The target was an Hpt domain-containing protein: MAYDPGTLEAALSAAVGSDLALIAELRRAFMESAERQLDLLSRARCDANWTMAALKLKGLCASFGVNSVMDLADEALESAPGDPVILRRIRDAIALVEGETRD

The starting design was a 67-residue minibinder: SPELERQYIAGMEALRKYPRGRRLFDKFYKEVIAHPTPAGIETLKLVAILLSSGRIELAIEVLAKND

This is the structural model for those sequences.
């Protein structure tokens, strides 16, 4: 499966318990940061910028326990900068994470 | 661990203008180092990324939940 629909909620609940308002704030922080890193990744023109953006996305996902996107960031490190296939896969994976806990 | 120590130093610097936050972070870090568990280490990493992202108040809320 390209996404892990319980991982973000599980990681956040482990950190802050059942505080739904704080969990929602942490989710929003993750989504905003992930979108920012994807934007940086998509605009990278050189190996250094591509690698930096991919490593930051990986670290962000690791910190929030989002394994599906973390694994794709790892694949991006082995891809050519600007690879449209990996960029689309990351975008789709982030969108799945956003949708998995929306009510 | 050298990575956790680096995160502590950076986090304390990020919290330099937030005395309650520095106290909470220092206490939590010392508890995790003294009694490491996967959940404690994961929470510490979450706090570290929030601090490095400039989300200071959100990081403090997470620390308060673990106090």
């Amino acid at each position: 499966m390209a996404y892990d629909p319980g991982t973000l909620e599980a990681a956040l609940s482990a950190a802050v318990g059942s505080d739904l308002a704080l969990i929602a704030e942490l989710r929003r922080a993750f989504m905003e940061s992930a979108e920012r890193q994807l934007d940086l990744l998509s605009r990278a023109r050189c190996d250094a910028n591509w690698t930096m953006a991919a490593l930051k996305l990986k670290g962000l996902c690791a910190s929030f326990g989002v394994n599906s996107v973390m694994d794709l960031a790892d694949e991006a490190l082995e891809s050519a900068p600007g690879d449209p296939v990996i960029l689309r896969r990351i975008r789709d994976a982030i969108a799945l994470v956003e949708g998995e806990t929306r009510d | 661990s050298p990575e956790l120590e680096r995160q502590y130093i950076a986090g304390m610097e990020a919290l330099r203008k937030y005395p309650r936050g520095r106290r909470l972070f220092d206490k939590f870090y010392k508890e995790v180092i003294a009694h490491p568990t996967p959940a404690g280490i994961e929470t510490l990493k979450l706090v570290a990324i929030l601090l490095s992202s400039g989300r200071i108040e959100l990081a403090i809320e997470v620390l308060a939940k673990n106090d």

All structures and outcomes here are computed predictions, and none has been tested experimentally.

The first variant combined Arg55Ala and Glu61Asp, and predicted binding fell far below that of the starting template. The binder's Arg55, in a loop, had touched target Ala29, formed a salt bridge with Glu32 and hydrogen-bonded to Ser33, while Glu61 in helix 4 had rested on target Leu22. Alanine cannot make those polar links, but the variant had no reliable bound structure to show the cause.

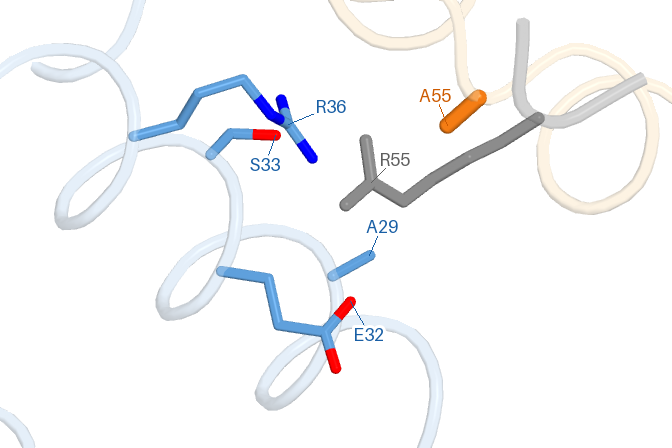
Arg55Ala beside target Ala29, Glu32, Ser33 and Arg36, with the old side chain gray, the new one orange and target residues blue. Each close-up shows one of several predicted models, with close polar atoms joined by dashes; the text follows the consensus of the predictions, so the two can differ.

The effect of Leu46Val with Leu58Met was to reduce predicted binding. In the template, Leu46 in helix 3 lay against target Phe64, and Leu58 in helix 4 against target Glu25 and Leu26. Valine may have been too short to reach the ring, though the new contacts were uncertain.

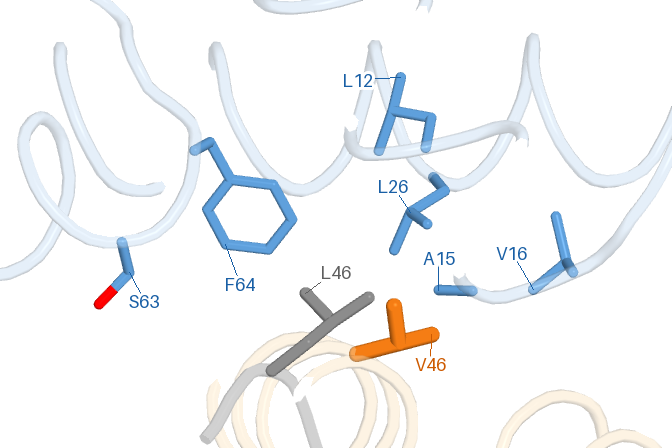
Leu46Val near target Leu12, Ala15, Leu26 and Phe64.

According to the prediction, the Arg55Gly and Val62Ile variant bound far worse than the template. Glycine removed the arginine's polar groups, while isoleucine added bulk where helix 4 met target Val16 and Leu26. No dependable complex emerged, and either change could have been responsible.

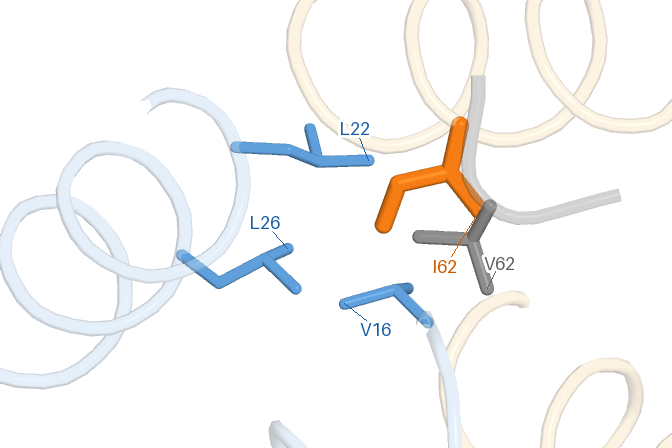
Val62Ile with target Val16, Leu22 and Leu26.

After Leu58Met and Val62Leu, predicted affinity was sharply reduced, and the binder could not be placed with confidence. Both original residues had touched target Leu26. Their replacements were also hydrophobic, suggesting that shape mattered on this patch.

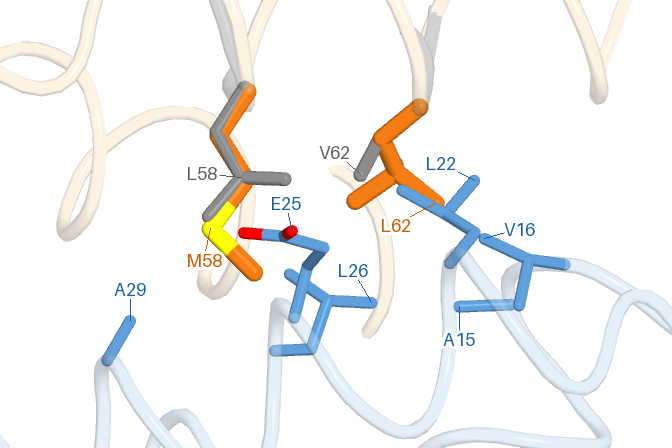
Leu58Met and Val62Leu laid onto the template's pose, near target Val16, Glu25 and Leu26.

Introducing Thr43Ile and Leu58Ala decreased predicted affinity. The binder's Thr43, in helix 3, had sat against target Ala15. Alanine at 58 probably gave up packing against target Glu25 and Leu26, but the binding geometry was unresolved and the changes could not be separated.

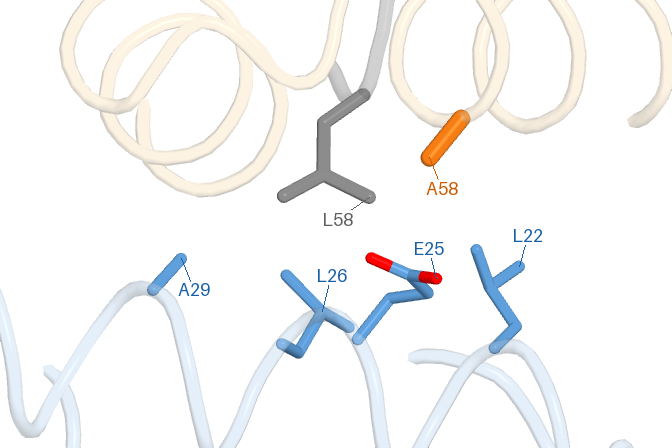
Leu58Ala with target Leu22, Glu25, Leu26 and Ala29.

On its own, Lys65Asn lowered predicted binding greatly. This helix 4 lysine had stretched along target Val16 and Leu22 and formed a salt bridge with Asp19. Short, neutral asparagine probably lost both the packing and the charge pairing, though no trustworthy structure confirmed it.

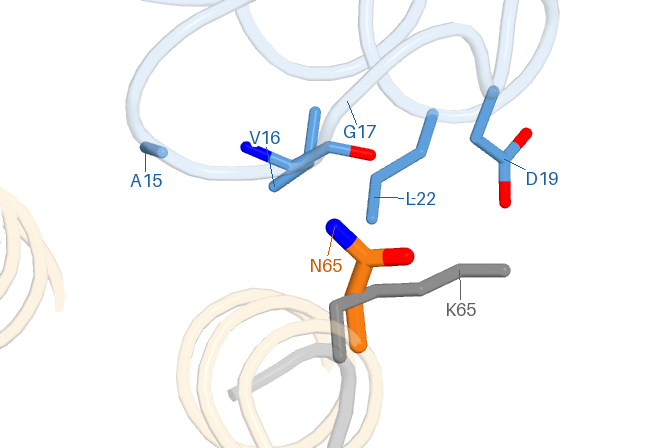
Lys65Asn laid onto the template's pose, near target Val16, Asp19 and Leu22.

With Arg55Ile and Leu58His, modelled engagement of the target was reduced. Isoleucine could not replace the salt bridge to target Glu32, and histidine brought a polar ring to a position facing target Leu26. Both were plausible costs, but how this variant docked remained unclear.

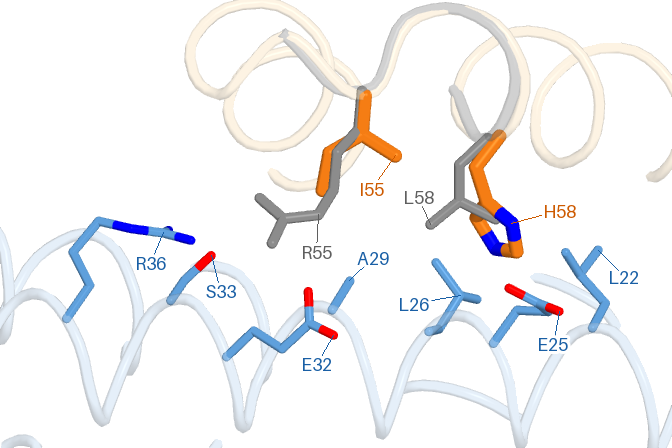
Arg55Ile and Leu58His laid onto the template's pose, near target Glu25, Leu26 and Glu32.

The Glu42Gln variant was predicted to bind far better than the template. Glu42, in binder helix 3, had only grazed target Ser63. Glutamine hydrogen-bonded to the backbone of target Ala62 and Ser63, and binder Lys45 gained contact with Ser63 too. The likely reason is that an amide can donate hydrogen bonds to backbone carbonyls, which a charged carboxylate cannot. This variant became the template.

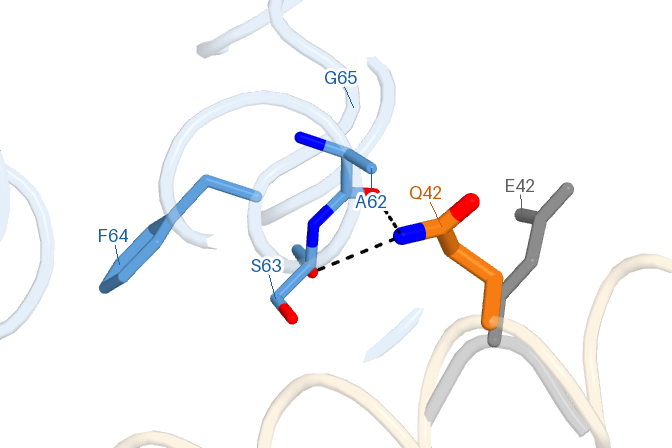
Glu42Gln with target Ala62, Ser63, Phe64 and Gly65.

Computed affinity after Leu46Ile and Leu58Arg was much lower than the new template's. Isoleucine moved the branch point of the side chain facing target Phe64, and arginine put a charge where leucine had covered target Leu26. Either might have spoiled the packing, but there was no reliable complex to inspect.

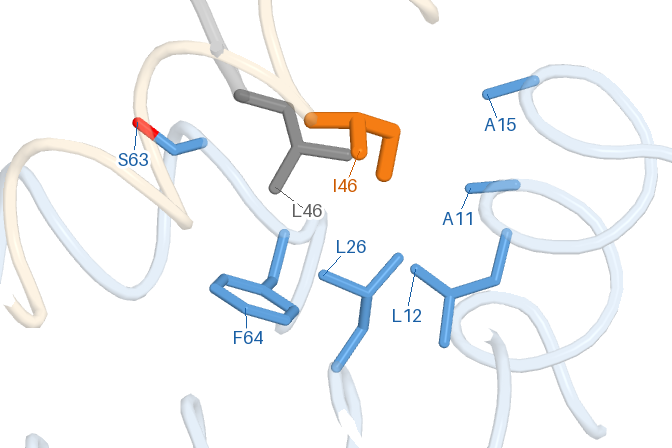
Leu46Ile near target Ala11, Leu12, Ala15 and Phe64.

Introducing Gln42Asn and Arg55Asp greatly decreased predicted affinity. Asn42 kept the amide but, one carbon shorter, made no lasting contact. Asp55 only brushed target Ala29 and lost the links to Glu32 and Ser33. Binder Lys45 and Ile49 also came away from target Ser63 and Phe64, respectively. Both reach and charge may have mattered.

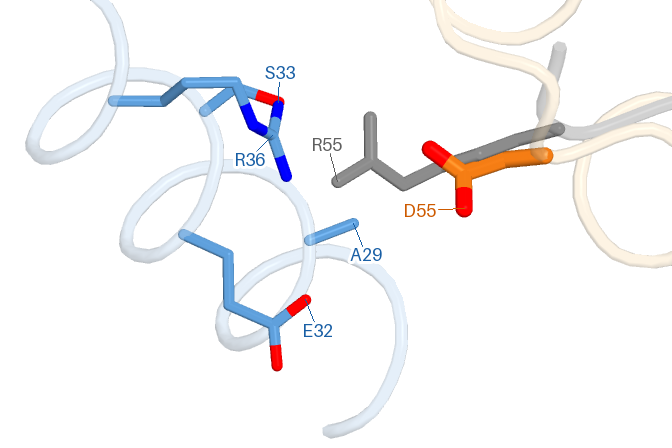
Arg55Asp with target Ala29, Glu32, Ser33 and Arg36.

Together, Leu46Met and Glu61Lys raised predicted binding. Flexible Met46 kept target Phe64 and also reached Ala11, Leu12, Ala15 and Leu26. Lys61 still lay on target Leu22, but formed a salt bridge with Glu25, where glutamate had placed like charges side by side. Either change could have outweighed the loss of binder Gln42's hydrogen bond to target Ser63, and both were carried forward.

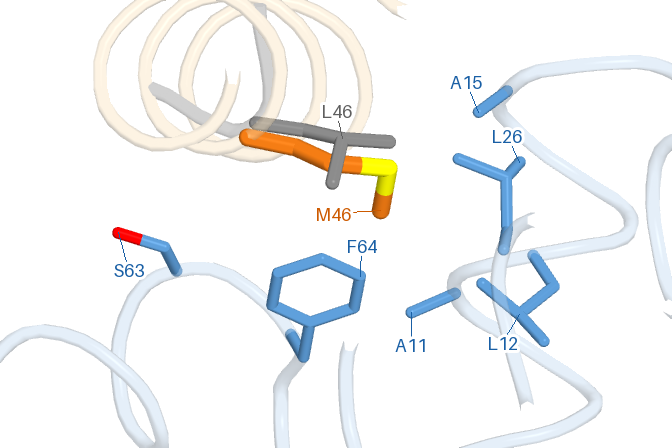
Leu46Met with target Ala11, Leu12, Ala15, Leu26 and Phe64.

The effect of Leu58Tyr with Val62Ile was a large reduction in modelled binding. Both larger side chains touched target Leu22 instead of Leu26, and binder Thr43 lost target Ala15. Despite gains elsewhere, including a salt bridge from binder Arg55 to target Glu25, helix 4 seemed to fit less well.

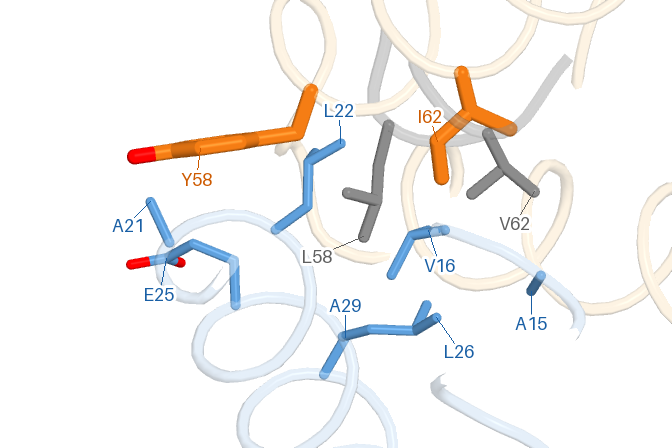
Leu58Tyr and Val62Ile near target Val16, Leu22, Glu25 and Leu26.

According to the prediction, the Ile49Gln and Ser53Glu variant bound better than the template. In helix 3, Gln49 retained isoleucine's contacts with target Leu60, Ser63 and Phe64. Glu53 hydrogen-bonded to target Ser33, whereas serine had no stable partner, and binder Gln42 regained its bond to target Ser63. These hydrogen bonds may explain the gain. Both changes joined the template.

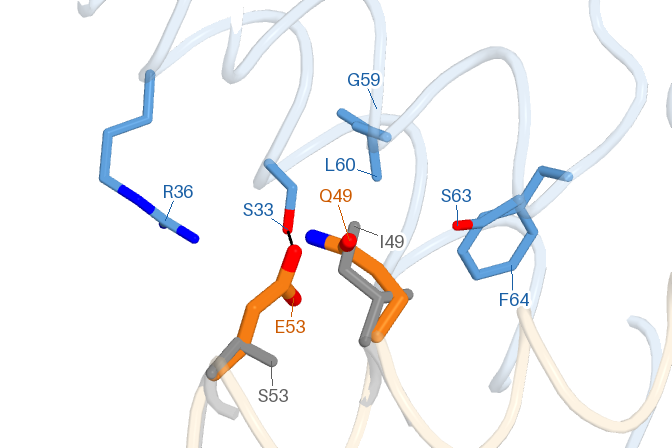
Ile49Gln and Ser53Glu with target Ser33, Arg36, Leu60, Ser63 and Phe64.

After Leu50Trp and Leu58Tyr, predicted affinity was reduced. Trp50, in helix 3, still touched target Leu26 and Phe64, and Tyr58 kept target Glu25 and Leu26. Both rings also reached target Ala29, but binder Arg55 lost that residue and binder Val62 lost Leu26. The extra bulk may have crowded out its neighbours.

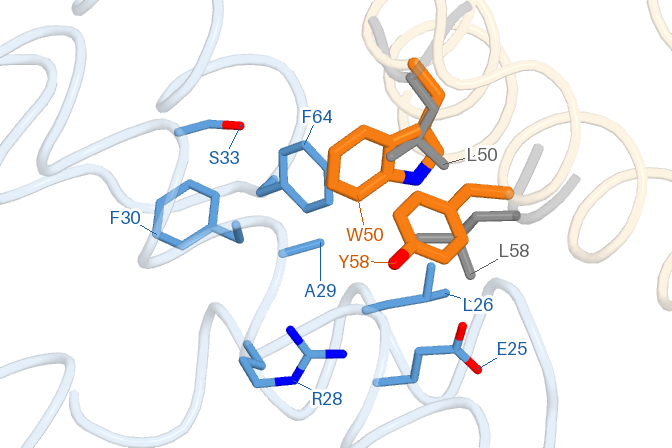
Leu50Trp and Leu58Tyr near target Glu25, Leu26, Ala29 and Phe64.

Introducing Arg55Tyr and Asn66Trp left predicted affinity about unchanged. Tyr55 stayed on target Ala29 and traded the salt bridge for hydrogen bonds to Glu32 and Arg36. Trp66, in helix 4, kept the hydrogen bond to target Ala15's backbone and added packing there. Binder Glu53 paired with target Arg36, while binder Leu50 lost target Leu26. Gains and losses apparently balanced, and the template was kept.

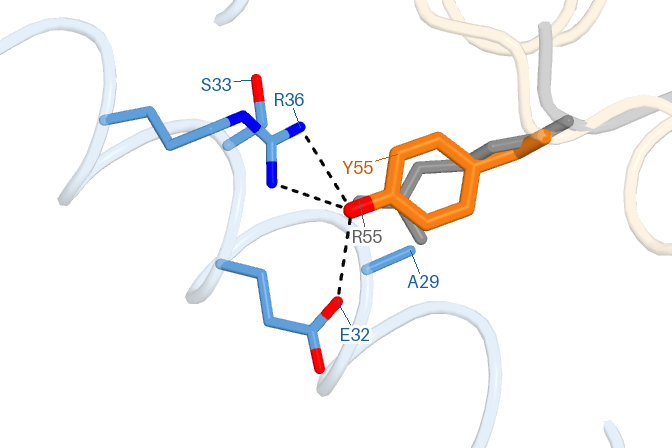
Arg55Tyr with target Ala29, Glu32, Ser33 and Arg36.

On its own, Lys65Trp held predicted binding roughly steady. Tryptophan gave up target Asp19 and Leu22, but lay across Ala15, Val16 and Gly17 and hydrogen-bonded to Val16's backbone. Unlike asparagine, it seemed large enough to make up for the salt bridge. The change was not carried forward.

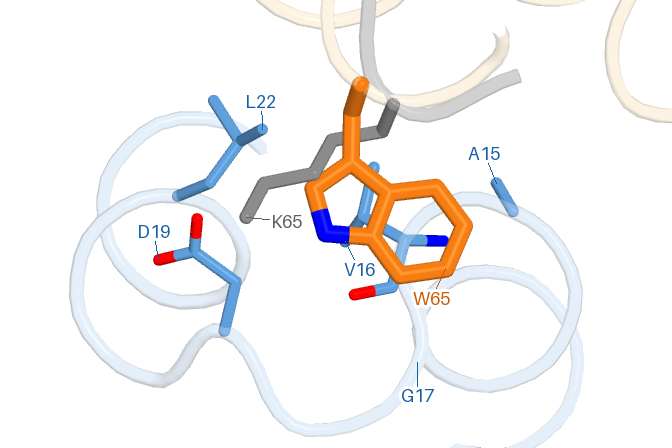
Lys65Trp with target Ala15, Val16, Gly17, Asp19 and Leu22.

The best design overall, predicted to bind far better than the start, carried Glu42Gln, Leu46Met, Ile49Gln, Ser53Glu and Glu61Lys: SPELERQYIAGMEALRKYPRGRRLFDKFYKEVIAHPTPAGIQTLKMVAQLLSEGRIELAIKVLAKND

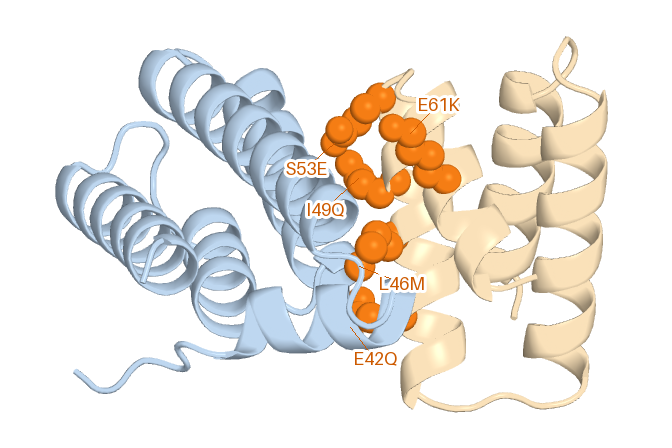
The final complex, with the target pale blue, the binder pale orange and side chains that differ from the start as orange spheres.

For this target, the predictions favor a hydrophobic centre built from binder helices 3 and 4: methionine at 46 and leucine at 50 against target Phe64, with leucine at 58 and valine at 62 over target Leu26. Every variant that altered 50, 58 or 62 fared worse, although each carried two changes. Aromatic rings at 50 and 58, larger residues at 62 and beta-branched ones at 46 look best avoided.

Around that centre, the predictions favor polar side chains long enough to reach their partners. The clearest case is glutamine at 42, bonding to the target backbone at Ala62 and Ser63. Glutamine at 49, glutamate at 53 near target Ser33 and lysine at 61 opposite target Glu25 were each favored as part of a pair. Positions 55 and 65, facing target Glu32 and Asp19, suit arginine and lysine, or apparently a large aromatic residue that can hydrogen-bond. Short or purely aliphatic replacements there, and acidic residues facing the target's own acids, are the ones to avoid.